Biochemist: What surface does the binder cover on this target, a mango protein resembling the non-specific lipid-transfer proteins? Here are the sequences.

Target: MNRLIGLLTILAFLTRPALTAPSCSTVKQQLVPCLGFIKDITDRPSDSCCSGTKEIGDQTKTQGDRQAICECLKNILAVAGTYDKNRIPQIPKTCGVPISLPPIDSSTDCSEAITEYVF

Starting binder: SEKEEVENLYELLKKMLDFLKENSSYFSPEAIEELEKLVNEVDEMRKSGEYDEEEIQKIVKKAYKLLDEQIKKVKSKKIKFVLLKYLFELILFQ

In silico complex, binder last:
Amino acid sequence: MNRLIGLLTILAFLTRPALTAPSCSTVKQQLVPCLGFIKDITDRPSDSCCSGTKEIGDQTKTQGDRQAICECLKNILAVAGTYDKNRIPQIPKTCGVPISLPPIDSSTDCSEAITEYVF
Amino acid sequence: SEKEEVENLYELLKKMLDFLKENSSYFSPEAIEELEKLVNEVDEMRKSGEYDEEEIQKIVKKAYKLLDEQIKKVKSKKIKFVLLKYLFELILFQ
Repeated sequence: MNRLIGLLTILAFLTRPALTAPSCSTVKQQLVPCLGFIKDITDRPSDSCCSGTKEIGDQTKTQGDRQAICECLKNILAVAGTYDKNRIPQIPKTCGVPISLPPIDSSTDCSEAITEYVF
Repeated sequence: SEKEEVENLYELLKKMLDFLKENSSYFSPEAIEELEKLVNEVDEMRKSGEYDEEEIQKIVKKAYKLLDEQIKKVKSKKIKFVLLKYLFELILFQ
């Protein structure tokens, strides 16, 4: 029973048009494992960080999506304490995810911050 | 619900306190005492049934600051990794 409900939820998610940004609650849950890397605790993004980055990247199709995710990340990072914002752009590159992230801090203007893919 | 949130927070902080006590050679007595005070604050909220989201968030932020400071000080990678997992859980409360 529970596996069938979980599977149906996953299938419904995968078959939905990719026209909506993920919620900030979802972004937080998927990307919080990346804190170890940006806080200089680990030398590389963890597998959990990379998996979360890929899932968020798969759902990020428009400039509006990128802006919404940027605003969500600013809110998460406001309570994260010290971190190296210059590690943030390295995550998609290291994880092989075709999205671009700027260094993000409280001064970041999310309407201008997210650009086209960088490989 | 606020009741479920307080129960989950209590369990998280209690696990953290137990971990610090079991590994007390890595932590100052002051750090352990500070965390114990936070556990007691949440326990009082549980017992009273008077839940205050603003007070819950203050406790979460203090616990986060405490662990963030300890991660910077502790030299053992094994201990840092466990503290990092607790930091993740505390962020999710915020």

Structural biologist: It covers a largely nonpolar patch, using mainly its third and fourth helices. The target offers a helical stretch from Lys28 to Lys39, helical Ile76, Val79 and Ala80, and loop residues Ile41, Gly81 and Thr82. Every structure and binding outcome here is computed, not measured.

Biochemist: The first trial is L84A+I91V, in the fourth helix. Binder Leu84 rests on target Gly36 and Ile41, and Ile91 on target Lys28, Val32 and Val79. Which binds more strongly, variant or starting design?

Structural biologist: The starting design, by a wide predicted margin. The variant cannot be placed reliably. Both substitutions shorten nonpolar side chains, probably loosening the packing, but their effects can't be separated.

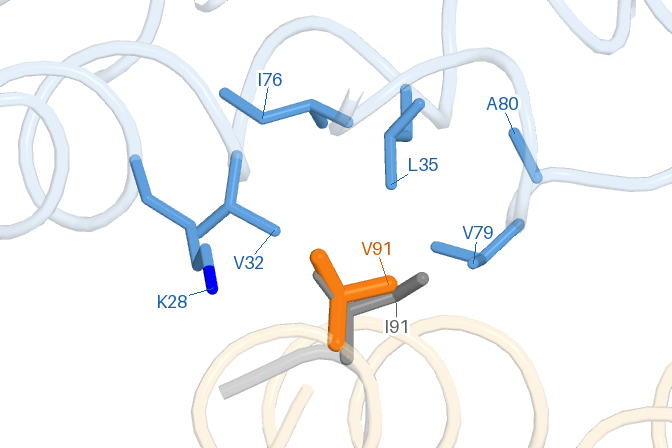
I91V near target Lys28, Val32 and Val79, with the old side chain gray, the new one orange and target residues blue. The close-ups each come from a single predicted structure, whose polar contacts are dashed; the discussion ignores those that don't recur across predictions.

Biochemist: Next is P29S+L87M. Binder Pro29, in the second helix, has no consistent target contact, and Leu87, in the fourth, grazes target Lys39. Does this outperform the starting design?

Structural biologist: Yes, it is predicted to, and becomes the current lead. Ser29 stays off the target and Met87 still only grazes Lys39, so the contacts explain neither the gain nor which substitution supplies it.

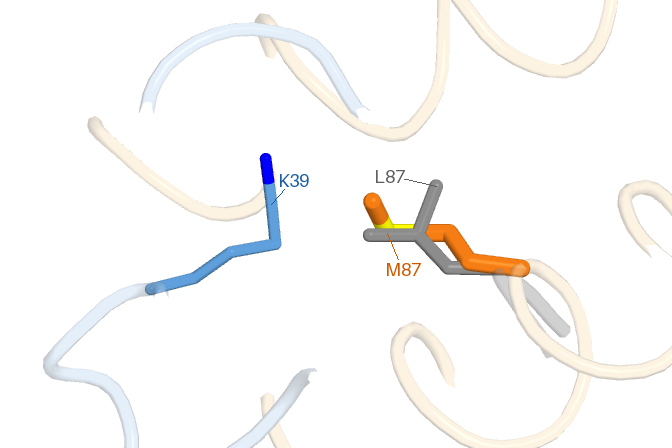
L87M beside target Lys39.

Biochemist: Binder Lys72, in the third helix, hydrogen-bonds to target Thr82, while Ile91 meets target Lys28, Val32 and Val79. Is K72T+I91E harmful or helpful?

Structural biologist: Very harmful in the prediction, with no dependable placement of the binder. Threonine may fall short of Thr82, and glutamate brings charge to a nonpolar spot; either could be responsible.

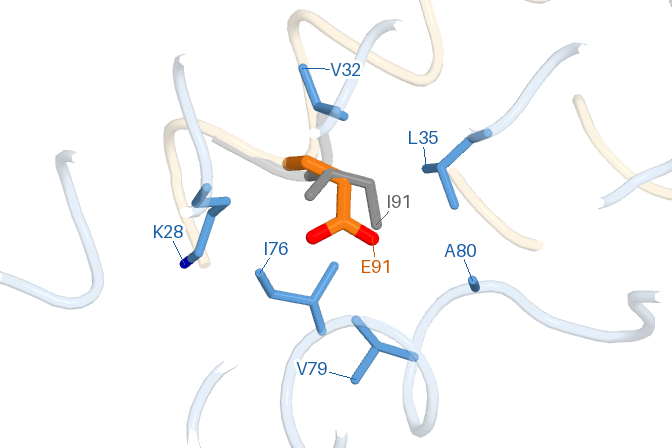
I91E near target Lys28, Val32 and Val79, with the variant laid onto the earlier design's pose.

Biochemist: Binder Asp68, also in the third helix, forms a salt bridge with target Lys39. How does D68V rank against the current lead?

Structural biologist: The lead is predicted to bind far more strongly. Val68 makes no lasting contact, and binder Ile91 loses target Lys28. Valine cannot pair with a positive charge, so the salt bridge probably helps hold the binder in position.

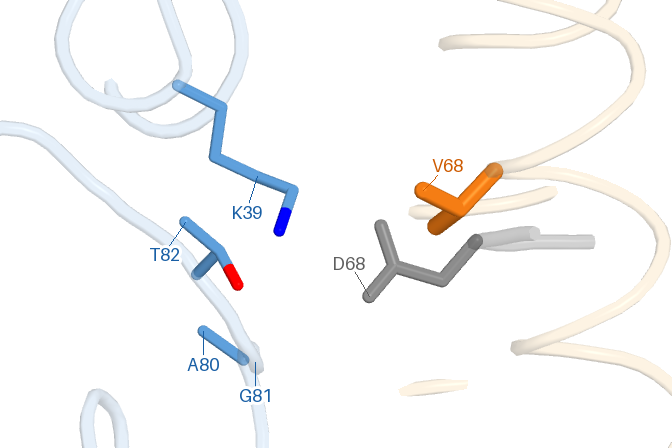
D68V with target Lys39, Ala80, Gly81 and Thr82.

Biochemist: Does I91E alone, replacing the isoleucine against target Lys28, Val32 and Val79, outperform the lead?

Structural biologist: No, its computed binding is much weaker. Glu91 lies against target Val32 and Leu35, and the backbone of binder Gln94 gains a hydrogen bond to target Lys28. Taking a carboxylate out of water to sit among hydrocarbons is probably costly, and could suffice to explain the K72T+I91E result.

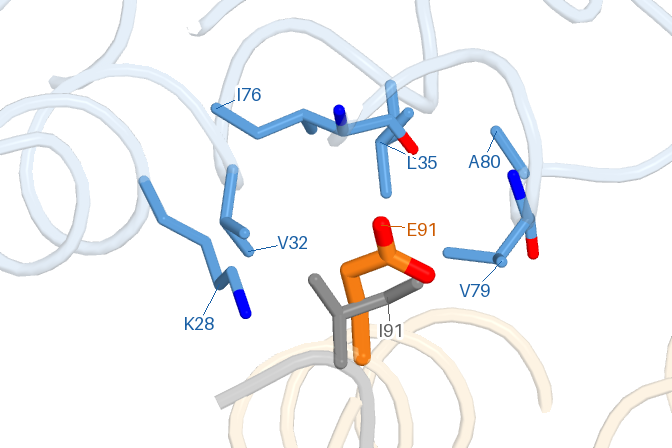
I91E among target Lys28, Val32, Leu35 and Val79.

Biochemist: Is L84Y harmful or helpful, given that the binder's leucine sits on target Gly36 and Ile41?

Structural biologist: Strongly harmful, the prediction says, and no convincing arrangement of the complex emerges. Glycine has no side chain, which lets a neighboring helix come close; a rigid tyrosine ring may not fit that space.

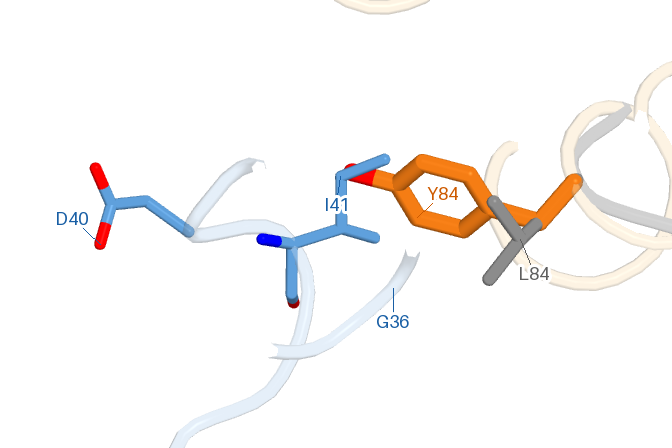
L84Y near target Gly36, Asp40 and Ile41, with the variant superimposed on the earlier design's pose.

Biochemist: Binder Lys58, in the third helix, has no regular contact with the target. Which ranks higher, K58E or the lead?

Structural biologist: The variant appears stronger in the prediction and becomes the current lead. Glu58 doesn't engage the target either. Reversing the charge might benefit the binder's helix or overall electrostatics, but the contacts offer no explanation.

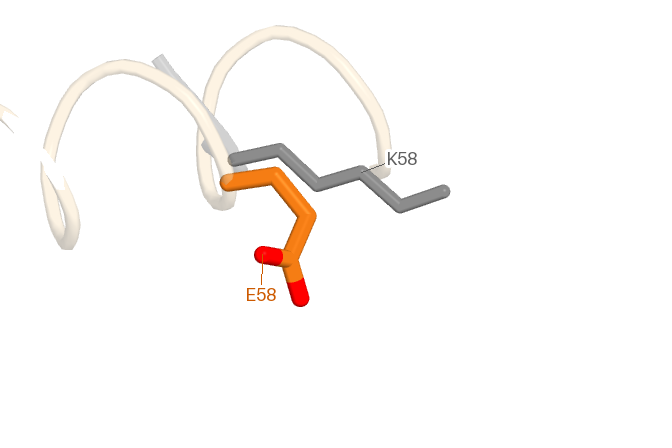
K58E, with no target residue close enough to be drawn.

Biochemist: Binder Tyr64, in the third helix, lies against target Ala80 and hydrogen-bonds to its backbone. Ile91 touches target Lys28, Val32 and Val79. Does Y64E+I91L outperform the lead?

Structural biologist: No, it is predicted to underperform badly. Glu64 only brushes target Val79. Leu91 meets target Val79 and Ala80, its backbone bonding to Lys28. Binder Asp68 gains target Gly81 and Thr82, while Gln94 loses Val79. Losing the ring could matter, as could the different branching at 91.

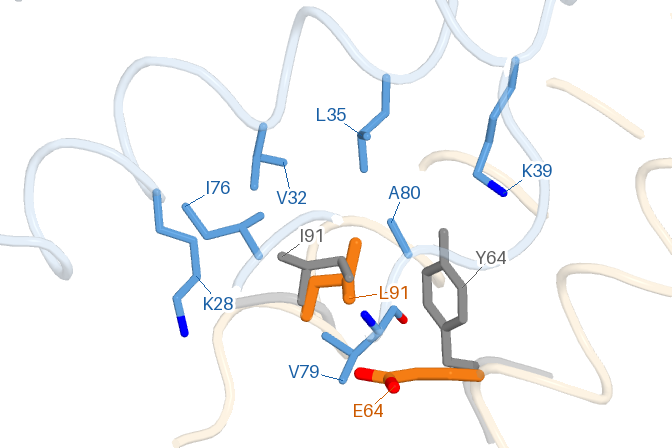
Y64E+I91L with target Lys28, Val32, Lys39, Val79 and Ala80.

Biochemist: D68Y replaces the binder aspartate paired with target Lys39. Harmful or helpful?

Structural biologist: Very harmful to predicted binding, and the binder's position becomes uncertain. Tyrosine and valine differ greatly in size, but both lack the negative charge, which points to the salt bridge as the common loss.

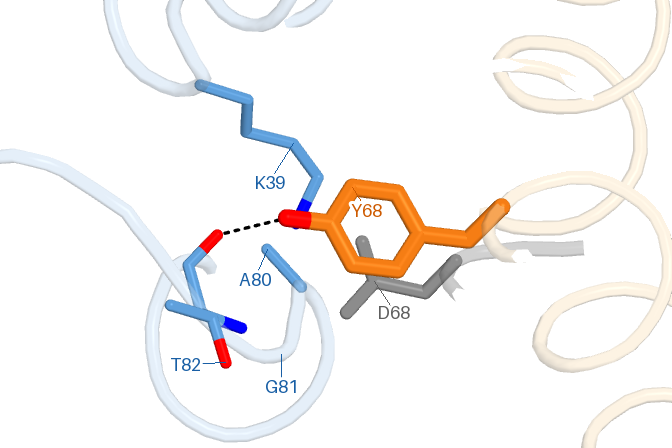
D68Y with target Lys39, Ala80, Gly81 and Thr82.

Biochemist: K72A changes the binder lysine that hydrogen-bonds to target Thr82. How does it rank against the lead?

Structural biologist: They look equivalent in the prediction, so the lead stays. Ala72 doesn't hold a target contact, while binder Phe81 picks up target Thr42. The lysine's bond seems dispensable, perhaps because water can readily take its place.

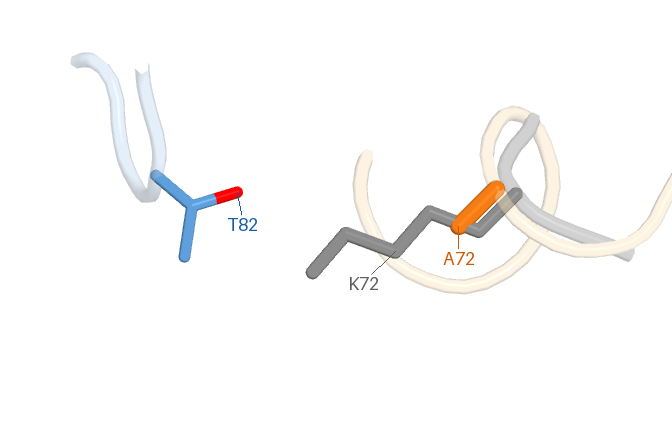
K72A beside target Thr82.

Biochemist: Now Y64H+F88E. Binder Tyr64 engages target Ala80, and Phe88, in the fourth helix, covers target Val32 and Pro33. Does the pair outperform the lead?

Structural biologist: No, they are expected to perform alike, and neither substitution is kept. His64 stays on Ala80 but hydrogen-bonds to the backbone of target Val79. Glu88 keeps only Val32, and binder Asp68 gains target Gly81 and Thr82. Both changes may be mild, or they may cancel.

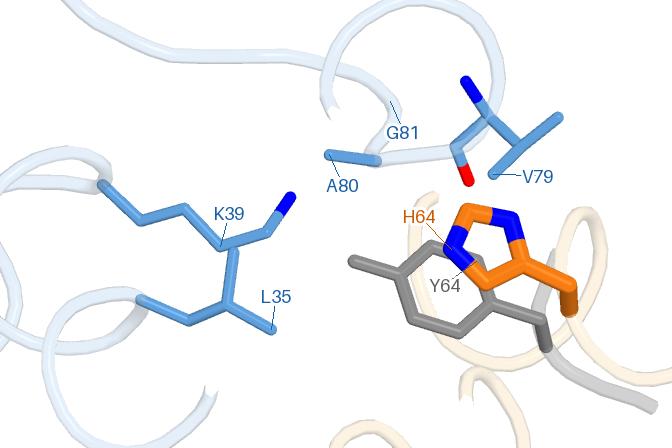
Y64H near target Val79, Ala80 and Gly81.

Biochemist: Is Y64W harmful or helpful, in place of the tyrosine that contacts target Ala80 and its backbone?

Structural biologist: Harmful, with a large predicted drop. Trp64 lies on target Val79 and Ala80 and bonds to the Val79 backbone, while binder Ile91 loses target Lys28. Histidine made that same bond, so I suspect the bulkier ring shifts the binder.

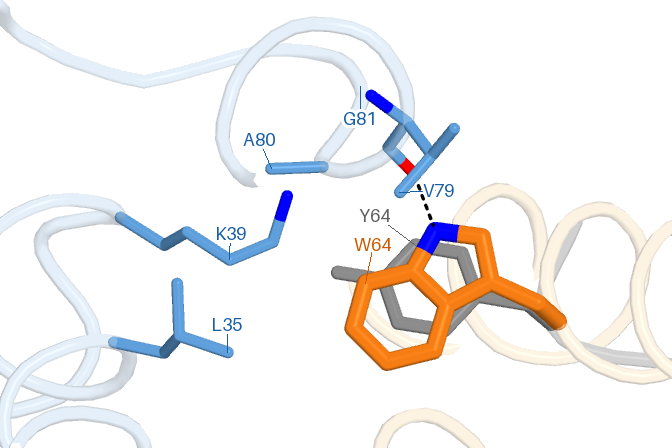
Y64W near target Leu35, Val79 and Ala80.

Biochemist: How does F88E alone rank, replacing the phenylalanine over target Val32 and Pro33?

Structural biologist: The variant is predicted to be stronger and becomes the current lead. Glu88 rests on target Val32 and Leu35. Binder Leu84 and Ile91 also reach Leu35, though Ile91 leaves Val79, and Met87 settles against target Lys39. Removing the ring may let the helix seat closer, with glutamate's hydrocarbon stem packing and its charge facing water. This also suggests that Y64H offset a benefit in the earlier pair.

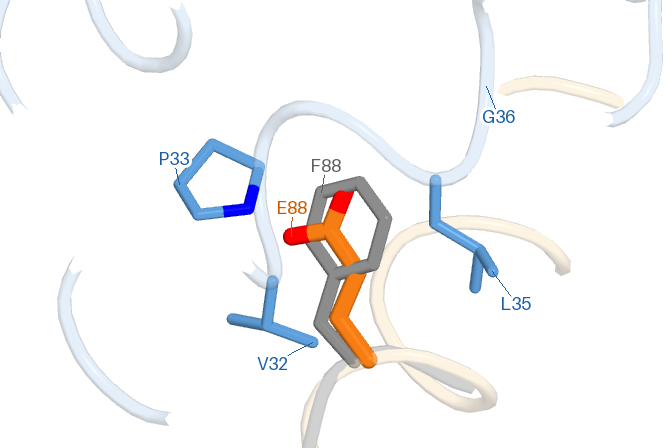
F88E with target Val32, Pro33, Leu35 and Gly36.

Biochemist: Binder Leu84 now touches target Leu35, Gly36 and Ile41. Does L84E outperform the new lead?

Structural biologist: No, predicted binding falls sharply. Glu84 keeps Gly36 and Ile41 and hydrogen-bonds to the Gly36 backbone, but loses Leu35. That bond apparently cannot repay the cost of putting a charge in nonpolar surroundings.

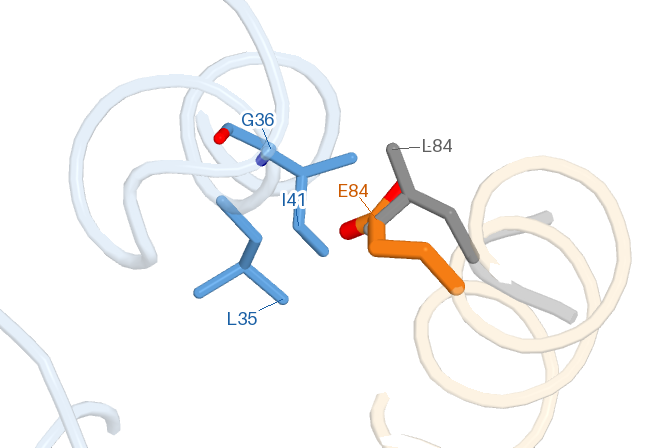
L84E against target Leu35, Gly36 and Ile41.

Biochemist: Binder Tyr64 sits on target Ala80, and Met87 on target Lys39. Is Y64K+M87S harmful or helpful?

Structural biologist: Very harmful, by prediction. Lys64 bonds to the backbones of target Val79 and Ala80 but brings positive charge near Lys39, and Ser87 loses contact. Binder Asp68 loses its salt bridge, Lys72 loses target Thr82, and Leu84 loses target Leu35. Repulsion and lost packing may both contribute.

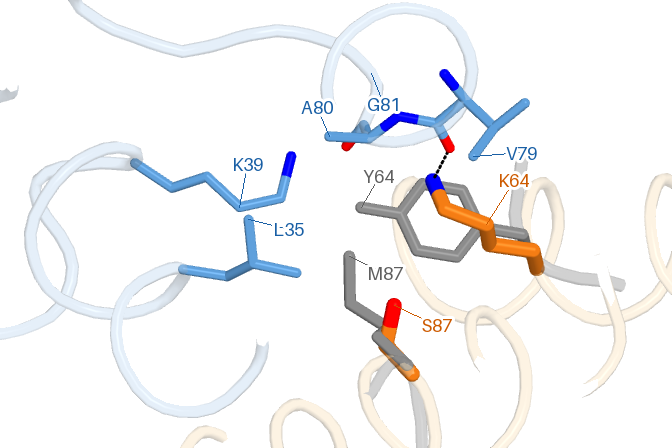
Y64K+M87S around target Leu35, Lys39, Val79 and Ala80.

Biochemist: Take L84V+Q94Y. Binder Leu84 meets target Leu35, Gly36 and Ile41, and Gln94, at the chain's end, meets target Val79. Which is stronger, variant or lead?

Structural biologist: Neither, as modelled, so the lead stays. Val84 keeps Leu35 and Gly36, while binder Lys80 reaches Ile41. Tyr94 keeps Val79 and adds a bond from its backbone to target Lys28; binder Asp68 bonds to target Thr82's backbone. A smaller aliphatic residue seems tolerable at 84, though Tyr94 may be compensating.

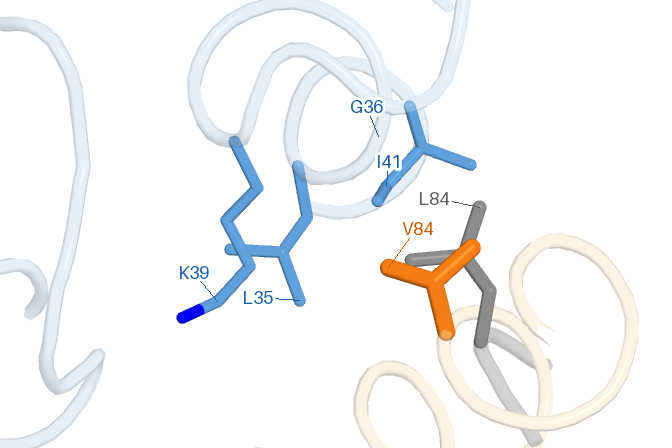
L84V with target Leu35, Gly36, Lys39 and Ile41.

Biochemist: Does L84A+I91R outperform the lead? Binder Leu84 has those same partners, and Ile91 touches target Lys28, Val32 and Leu35.

Structural biologist: No, it is expected to bind much more weakly. Ala84 keeps only target Ile41. Arg91 stays on Val32, bonding through its backbone to Lys28 and also to target Ile76's backbone. Contacts reshuffle elsewhere, with binder Leu92 losing Lys28 and Gln94 losing target Val79. Polar bonds probably can't replace the nonpolar packing, though neither substitution is isolated.

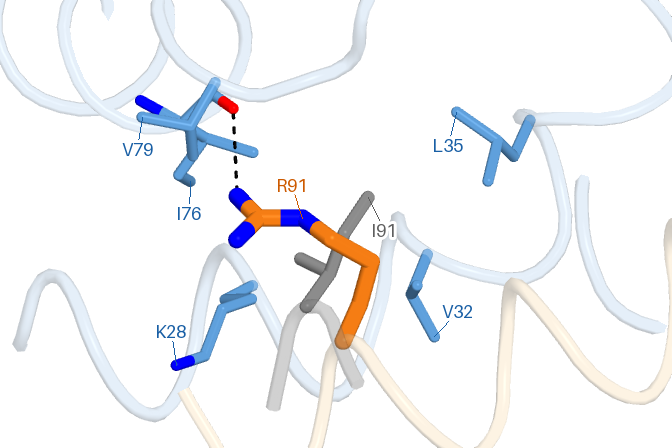
I91R with target Lys28, Val32, Leu35 and Ile76.

Biochemist: Is L84F harmful or helpful at the binder leucine that meets target Leu35, Gly36 and Ile41?

Structural biologist: Predicted to be very harmful. Phe84 keeps the same partners, but binder Met87 loses target Lys39, and Glu88 and Ile91 lose Leu35, with Ile91 returning to target Val79. The ring seems to pry the helix away, consistent with the tyrosine result.

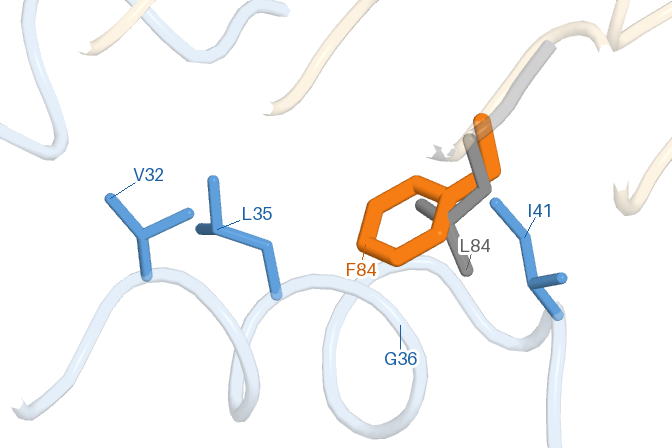
L84F against target Val32, Leu35, Gly36 and Ile41.

Biochemist: How does L84P+M87H rank? Binder Leu84 rests on target Leu35, Gly36 and Ile41, and Met87 on target Lys39.

Structural biologist: The lead is far stronger in the prediction, and the variant has no trustworthy docking position. Proline lacks the backbone NH a helix relies on and may distort this one, though histidine could contribute too.

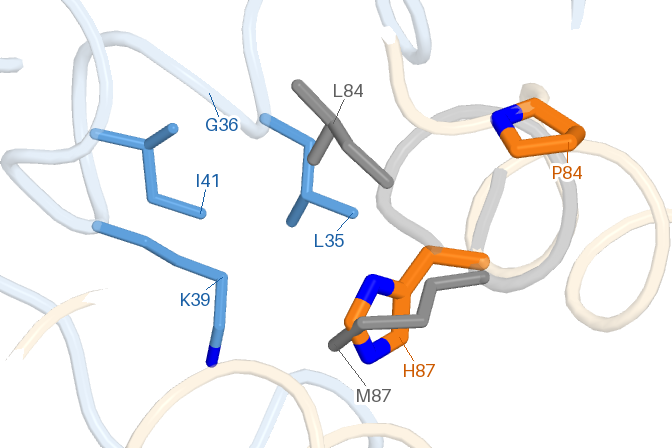
L84P+M87H near target Leu35, Gly36, Lys39 and Ile41, with the variant laid onto the earlier design's pose.

Biochemist: Which design is best overall?

Structural biologist: The one carrying P29S+K58E+L87M+F88E. It is predicted to bind far better than the starting design, with a confidently modelled interface.

Final binder: SEKEEVENLYELLKKMLDFLKENSSYFSSEAIEELEKLVNEVDEMRKSGEYDEEEIQEIVKKAYKLLDEQIKKVKSKKIKFVLLKYMEELILFQ

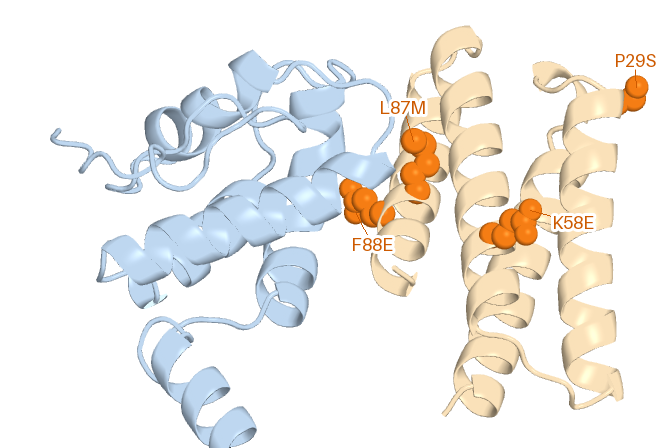
The whole final complex, with the target pale blue, the binder pale orange and side chains that differ from the start as orange spheres.

Biochemist: So what does this target want from a binder?

Structural biologist: The predictions favor compact aliphatic side chains on its nonpolar patch: binder Leu84 against target Leu35, Gly36 and Ile41, and Ile91 against target Lys28, Val32 and Leu35. They favor a negative charge at binder position 68 to pair with target Lys39, and tyrosine at 64 against target Ala80. At binder position 88, glutamate is preferred to phenylalanine, while Lys72 looks optional. Met87, Ser29 and Glu58 belong to improved designs, for reasons the contacts leave unclear. Binder Ile71 and Leu92 add packing but are untested.

The predictions argue against aromatic rings or glutamate at binder position 84, glutamate at 91, tryptophan at 64 and losing the charge at 68. Charged residues at 64, arginine at 91, and alanine or proline at 84 also look risky, though they appear only in pairs. Throughout, they favor a close nonpolar fit and an intact salt bridge over extra hydrogen bonds.